Redesigning an antibody against a Bacillota transposase domain

The target was a transposase IS111A/IS1328/IS1533 N-terminal domain-containing protein from Bacillota.

Target sequence: MKYTQNKKILQVTEETLIIGVDIASEIHYARAFDYRGLEVGRLLKFSNDTEGFGQFTTWVGAIKEKKH

Starting antibody Fv, numbered sequentially along each chain: VH: EVQLEESGGGLVTPGGSLRLSCAASGYTIRKFYSSWVRQTPEKRLEWVAFIPPNIGSTSYPDTVKGRFTISRDDAKNTLYLQMSSLQSEDTAMYYCTRDSVFGMEYWGRGTTLTVSS VL: QAVVTQESALTTSPGETVTLTCRSSTGAVADRYLANWVQEKPDHLFTGLIGATDTRFAGVPVRFSGSLIGGKAALTITGAQTEDEAIYFCALEHNYRYVFGGGTKLTVL

This is the structural model for those sequences.
């Protein structure tokens, strides 16, 4: 177990994508970063409803497609 | 295919108002970031309005804040720029853009605004 | 208020590699900005090339690439072609606000 987690940490690659989400009661924010910690896309502000989470899913998919 | 067509430009006297339209096709305008960008007679580009998808807040540079309003009509799939208190320095070719999460990707052909006495 | 600076003009030849740069008066591009690169051809034909500093838009030839060099955004054309003669603008973006550079006139002879 311990060695497996260390191997996963050591396998962070240039393809690693980090999504930070700031959750609030009515409005949420998302930012995306690459393995270097550099922002790789525009900030998304989205509503706390079906349309907003659909927008978030689309936003994540668009970033993932280009960044592999 | 993504296409953008601006319209509504013309000649206006200082202090006047005008609304530009940007008809969008090939995509759903509410789901994308959009901008208005102008090119001055000196060939400089200046961003003048930004609207994010969904419920994102609009954004403007200080030079036009309070005078210009970006909006969209989802039923017509159309972006607008409402301009008021127009001044001679607002004379430019105005372009709308369909932006991705990465930046300004597709540009329209532009529409000309001339503000002159 | 940020000032975004680009070379005024560059000349290259077909087959050569040329690099255009874009810098901010307020600091290194990597620290706070997403860089956009836009091509203008006659008559008022604007095309997005690169967004988020290094992401090529669909349909843009692979000879165009974006990167960071020494705290500046860079557009590199590897193997320039005569049709690449154009004006190239960068825009530096942070939190839904952006500033354009003055543009670089690229001549290919």
């Amino acid at each position: 177990m311990k060695y497996t987690q260390n191997k996963k940490i050591l396998q962070v690659t240039e393809e690693t994508l980090i999504i930070g989400v700031d959750i609030a009661s009515e409005i949420h924010y998302a930012r995306a970063f690459d393995y270097r910690g550099l922002e790789v896309g525009r900030l998304l502000k989205f509503s706390n409803d079906t349309e907003g989470f659909g927008q978030f899913t689309t936003w994540v998919g668009a970033i993932k497609e280009k960044k592999h | 295919e993504v296409q953008l067509e601006e319209s509504g430009g013309g000649l206006v006297t200082p202090g006047g108002s005008l609304r530009l339209s940007c008809a969008a096709s090939g995509y759903t305008i509410r789901k994308f970031y959009s901008s208005w960008v102008r090119q001055t007679p000196e060939k400089r580009l200046e961003w003048v309005a930004f609207i994010p998808p969904n419920i994102g807040s609009t954004s403007y540079p200080d030079t036009v804040k309070g005078r210009f309003t970006i909006s969209r009509d989802d039923a017509k799939n159309t972006l607008y720029l409402q301009m008021s208190s127009l001044q001679s320095e607002d004379t430019a070719m105005y372009y709308c853009t369909r932006d991705s999460v990465f930046g300004m990707e597709y540009w329209g052909r532009g529409t000309t605004l001339t503000v002159s006495s | 208020q940020a000032v975004v600076t680009q070379e005024s003009a560059l000349t290259t030849s077909p087959g050569e590699t040329v690099t255009l740069t874009c810098r901010s008066s307020t600091g290194a591009v990597a620290d706070r900005y997403l860089a956009n690169w836009v091509q203008e051809k006659p008559d008022h034909l604007f095309t997005g090339l690169i967004g988020a500093t290094d992401t090529r838009f669909a349909g843009v030839p692979v000879r165009f690439s974006g990167s960071l060099i020494g705290g500046k955004a860079a557009l590199t054309i590897t193997g320039a072609q005569t049709e690449d003669e154009a004006i190239y603008f960068c825009a530096l973006e942070h939190n839904y606000r952006y500033v354009f550079g003055g543009g670089t006139k690229l001549t290919v002879l």

All structures and effects on binding described here were computed, not measured.

The first variant put tyrosine in place of light Leu34, and predicted affinity was lower. Leucine had rested against the target's Glu39, Gly41 and Arg42. Tyrosine hydrogen-bonded to the Glu39 backbone but left the other two residues, as did heavy Val101. The larger ring probably disturbed a close fit along this target loop, so the starting design remained the incumbent.

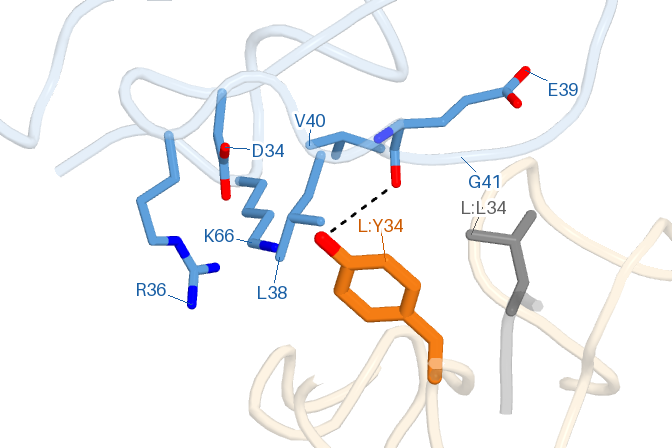
Tyrosine in place of light Leu34 near target Glu39, Val40 and Gly41, with the old side chain gray, the new one orange and target residues blue. In every panel, a dashed line is a polar contact in that particular model; a bond that most other predictions lack is treated as absent in the text.

The next variant combined aspartate in place of heavy Tyr33, heavy Ser57 and light Asn95 with leucine in place of heavy Asn54. The calculation favored it, and it became the incumbent. The aspartates formed salt bridges with the target's Arg42, Lys45 and Arg31, respectively, while leucine traded hydrogen bonds to target Ser47 for contact with Glu51. Matching acids to a basic surface plausibly helped, though no single replacement could take the credit.

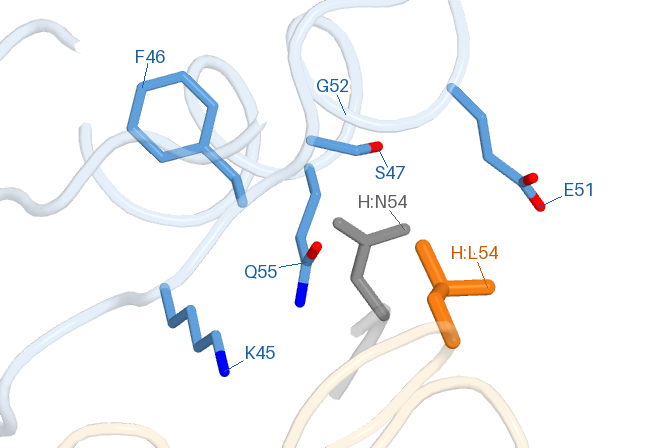
Leucine in place of heavy Asn54, with target Ser47, Glu51 and Gln55.

With leucine in place of heavy Lys31, predicted affinity was far lower. The lysine had no persistent target contact in the incumbent, whereas the leucine's backbone hydrogen-bonded to target Gln55. Elsewhere, several contacts appeared, but heavy Asp57 lost its salt bridge to target Lys45. That loss may have contributed, although the contacts did not explain so large a drop. Lysine stayed.

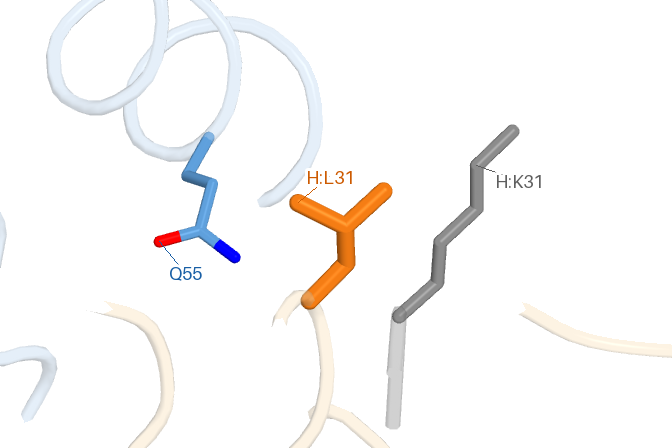
Leucine in place of heavy Lys31 beside target Gln55.

Another variant carried tyrosine in place of heavy Phe50, proline in place of heavy Leu54, phenylalanine in place of light Leu34 and threonine in place of light Glu93. It was strongly disfavored by the calculation and set aside. No reliable binding arrangement emerged, so its contacts could not be read. In the incumbent, Phe50 and Glu93 both touched target Arg42, the glutamate through a salt bridge that threonine cannot form. Disrupting the arginine's surroundings was one possible cause.

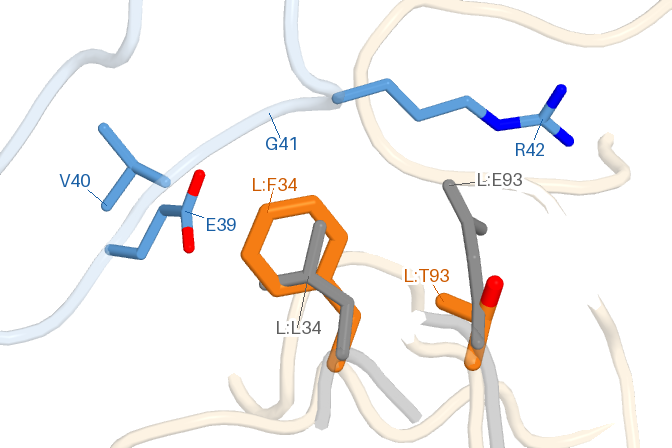
Phenylalanine in place of light Leu34 and threonine in place of light Glu93, with target Glu39 through Arg42.

Glycine in place of heavy Leu54, alanine in place of heavy Gly103 and isoleucine in place of light Thr55 were together expected to hurt badly. The model could not place this antibody with confidence. Glycine removed a side chain that had met target Glu51 and Gln55, and alanine added bulk near target Arg42, but the blame could not be divided. The incumbent stood.

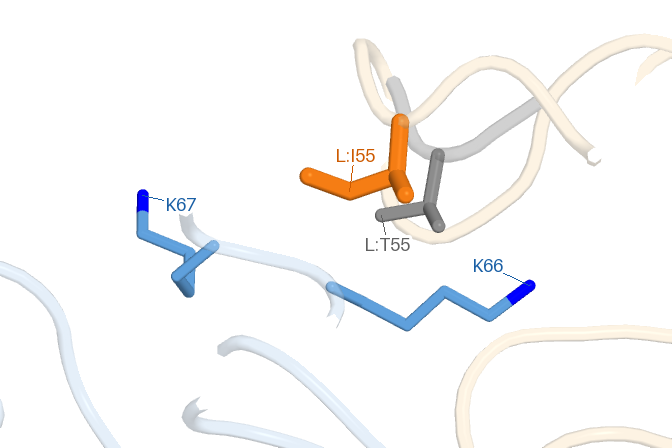
Isoleucine in place of light Thr55, with target Lys66 and Lys67.

Valine in place of light Thr55 left predicted affinity essentially unchanged. Threonine had lain against target Lys66 and hydrogen-bonded to Lys67. Valine, similar in shape but without the hydroxyl, kept only the Lys66 contact, suggesting that the hydrogen bond mattered little. Threonine was retained.

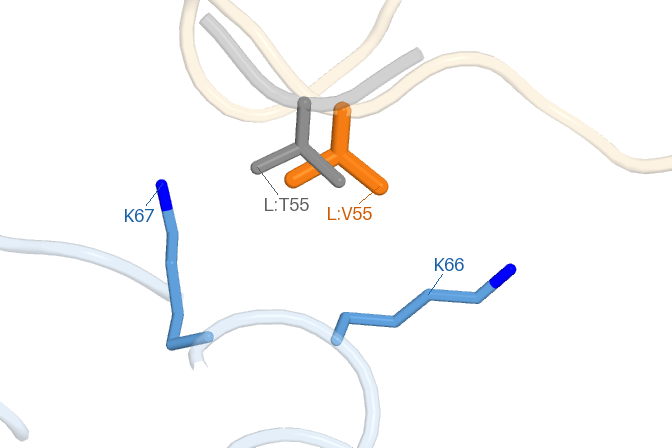
Valine in place of light Thr55 beside target Lys66 and Lys67.

Histidine in place of light Arg56 was neither favored nor disfavored by the calculation. Both residues hydrogen-bonded to target Lys66 through their backbone, which probably made the side chain unimportant. Light Asp95 also lost its salt bridge to target Arg31, at no evident net cost. The replacement was not kept.

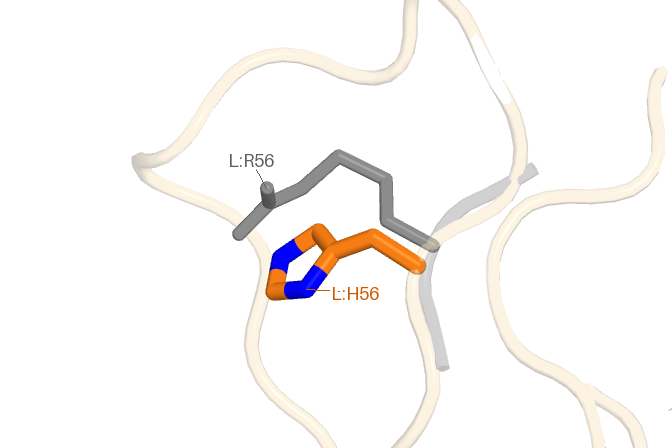
Histidine in place of light Arg56, with no target residue close enough to draw.

Tryptophan in place of light Asp95 made no appreciable difference to predicted affinity. The salt bridge to target Arg31 disappeared, while contact with target Leu43 persisted. Either the charge pair was worth little or the large ring made up for it against the leucine. Aspartate remained in the incumbent.

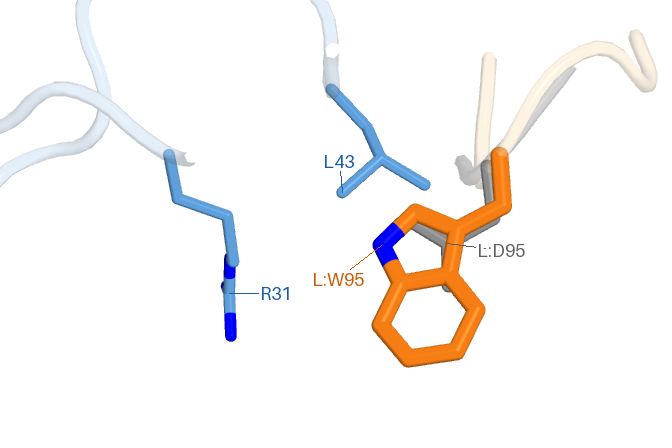
Tryptophan in place of light Asp95 near target Arg31 and Leu43.

A variant with aspartate in place of both heavy Val101 and heavy Gly103, plus methionine in place of light Tyr96, had far lower predicted affinity and was dropped. Its position on the target was uncertain. Valine had touched target Trp59 while its backbone paired with that of target Arg42, and tyrosine had hydrogen-bonded to the backbone of target Leu43 and Lys45. Burying a charge beside Trp59 could have been costly, but that replacement was never tested alone.

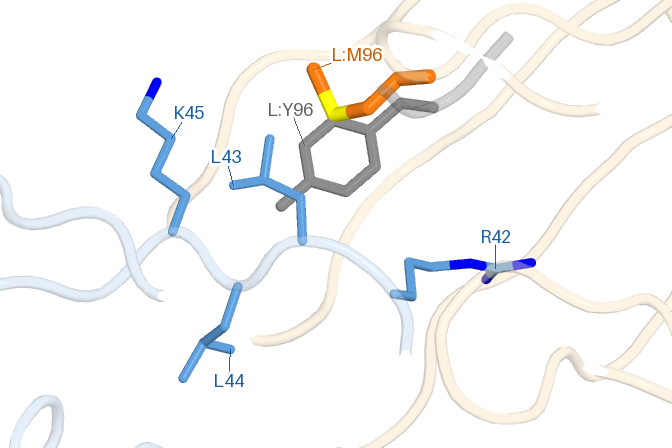
Methionine in place of light Tyr96, laid onto the earlier design's pose, with target Arg42 through Lys45.

Next came serine in place of heavy Arg30, glycine in place of heavy Ile55, isoleucine in place of light Thr55 and asparagine in place of light Asp95. The calculation heavily disfavored the combination. Heavy position 30 lost its salt bridge to target Glu51, and heavy position 55 lost its hold on target Phe46 and Ser47. In the light chain, salt bridges to target Arg31 and Lys67 went too, along with the hydrogen bond to Lys67. These scattered losses probably added up, and none of the replacements was kept.

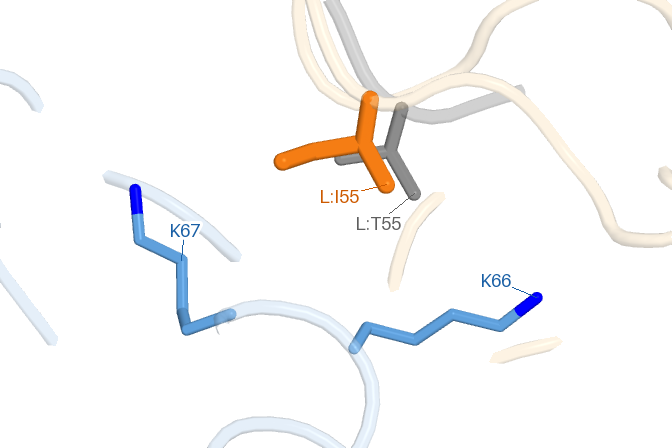
Isoleucine in place of light Thr55, shown with target Lys66 and Lys67.

On its own, isoleucine in place of light Thr55 was expected to hurt. It touched target Lys66 and Lys67 but lacked threonine's hydrogen bond. Valine had given up the same bond without penalty, so isoleucine's extra bulk was the likelier problem. Threonine again stayed.

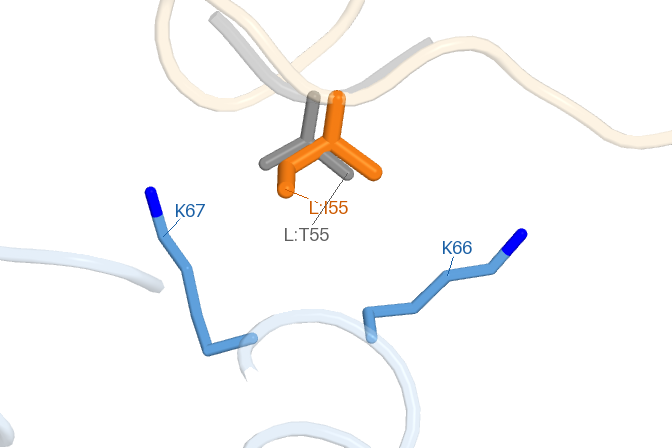
Isoleucine in place of light Thr55 next to target Lys66 and Lys67.

Tryptophan in place of heavy Asp33 raised predicted affinity and produced a new incumbent. Aspartate had offered a salt bridge to target Arg42, whereas tryptophan nestled against Arg42, Leu44 and Trp59. Neighboring heavy residues also gained contacts with target Lys45 and Gln55. A broad aromatic ring can suit both an arginine and hydrophobic neighbors, and with light Glu93 still there to balance the charge, filling this space was apparently worth more than another acid.

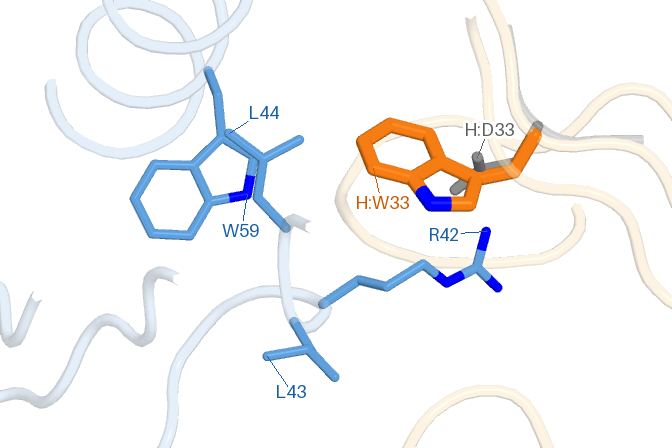
Tryptophan in place of heavy Asp33 among target Arg42, Leu43, Leu44 and Trp59.

Aspartate in place of heavy Pro52, valine in place of heavy Ile55 and alanine in place of light Tyr98 were jointly expected to help, and all were carried forward. Proline had made no lasting contact, and aspartate only grazed target Lys45. Valine kept isoleucine's contacts with target Ile27 and Lys45 and added Phe46. Alanine gave up a hydrogen bond to target Arg42, while heavy Val101 settled against Gly41 and Arg42. Smaller side chains may have allowed a closer fit, though their contributions could not be separated.

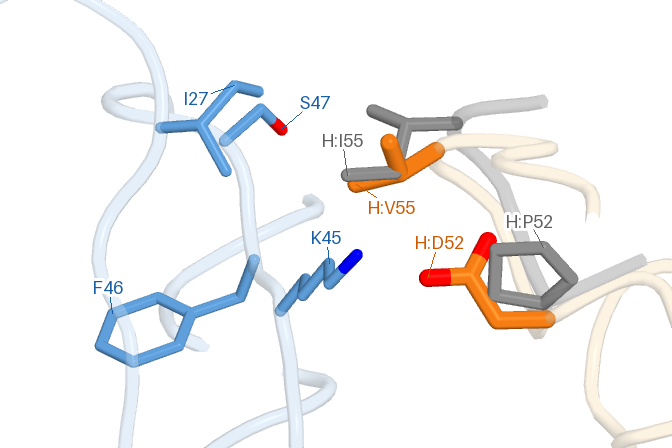
Valine in place of heavy Ile55 and aspartate in place of heavy Pro52, with target Ile27, Lys45, Phe46 and Ser47.

A further variant had aspartate in place of heavy Gly103, threonine in place of light Asp54, tryptophan in place of light Thr55 and leucine in place of light Tyr96. Predicted affinity fell sharply, and the incumbent was unchanged. No dependable complex was modelled. Removing Asp54 eliminated a salt-bridge partner for target Lys67, and tryptophan brought bulk where even isoleucine had been disfavored. Either could have mattered, as could the other two replacements.

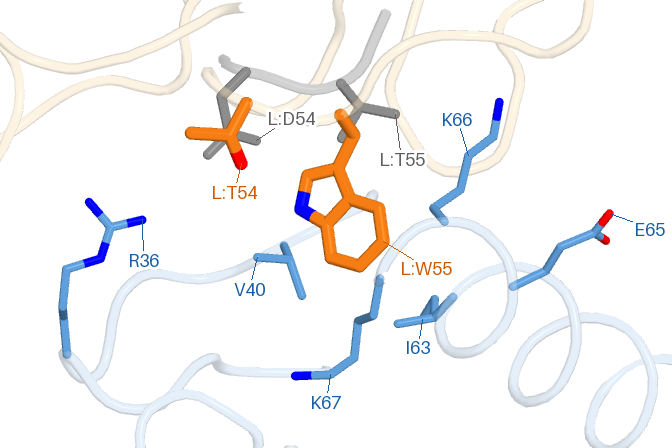
Tryptophan in place of light Thr55 and threonine in place of light Asp54, with target Arg36, Lys66 and Lys67.

Tyrosine in place of heavy Phe32, asparagine in place of heavy Leu54 and glycine in place of light Tyr96 were favored by the calculation and adopted together. Neither residue at heavy position 32 engaged the target consistently. The returning asparagine exchanged leucine's contacts with target Glu51 and Gln55 for hydrogen bonds to the side chain and backbone of Ser47, and heavy Asp52 now formed a salt bridge with target Lys45. Glycine surrendered tyrosine's contacts with target Leu43 and Lys45. The heavy-chain gains may have outweighed that loss.

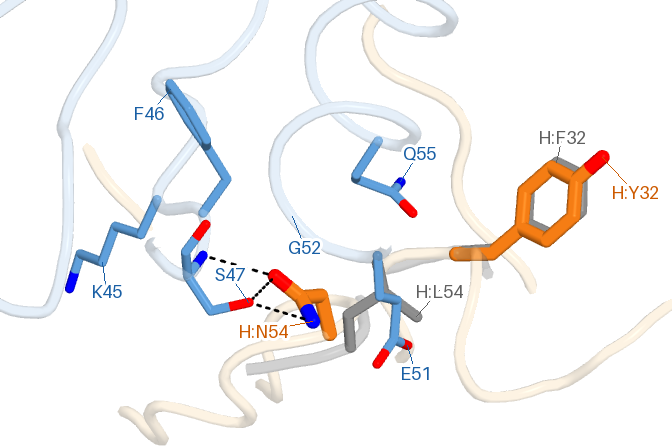
Asparagine in place of heavy Leu54 and tyrosine in place of heavy Phe32, with target Lys45, Ser47, Glu51 and Gln55.

That variant was the best overall, with a confidently modelled interface and far higher predicted affinity than the start. It differed by heavy Tyr32, Trp33, Asp52, Val55 and Asp57, and light Asp95, Gly96 and Ala98.

Final sequence: VH: EVQLEESGGGLVTPGGSLRLSCAASGYTIRKYWSSWVRQTPEKRLEWVAFIDPNVGDTSYPDTVKGRFTISRDDAKNTLYLQMSSLQSEDTAMYYCTRDSVFGMEYWGRGTTLTVSS VL: QAVVTQESALTTSPGETVTLTCRSSTGAVADRYLANWVQEKPDHLFTGLIGATDTRFAGVPVRFSGSLIGGKAALTITGAQTEDEAIYFCALEHDGRAVFGGGTKLTVL

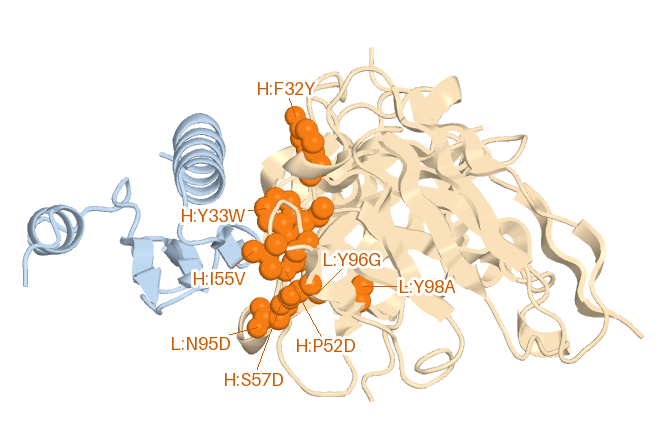
The whole final complex, with the target pale blue, the binder pale orange and side chains that differ from the start as orange spheres.

Against this target, the predictions favored surrounding Arg42 with both charge and nonpolar surface. Heavy Asp99 and light Glu93 supplied the acids, while heavy Val101 and light Leu34 fitted along its loop. The clearest single gain was tryptophan at heavy 33, reaching target Leu44 and Trp59.

Along the adjoining strand, the favored design offered acids at heavy 52 and 57 for target Lys45, a compact hydrophobic residue at heavy 55 for Ile27 and Phe46, and asparagine at heavy 54 for Ser47, though these replacements were tested only in groups. Heavy Arg30 paired with target Glu51, heavy Phe102 covered Ile63 and Lys66, and light Asp54 met Lys67. Light 56 and 95 tolerated change, and the tyrosines at light 96 and 98 appeared dispensable.

The calculation disfavored tyrosine at light 34, leucine at heavy 31 and anything tried at light 55 that was larger than threonine or valine. Every combination that replaced heavy Gly103 also fared poorly, so keeping that glycine looked prudent, although its role was never isolated.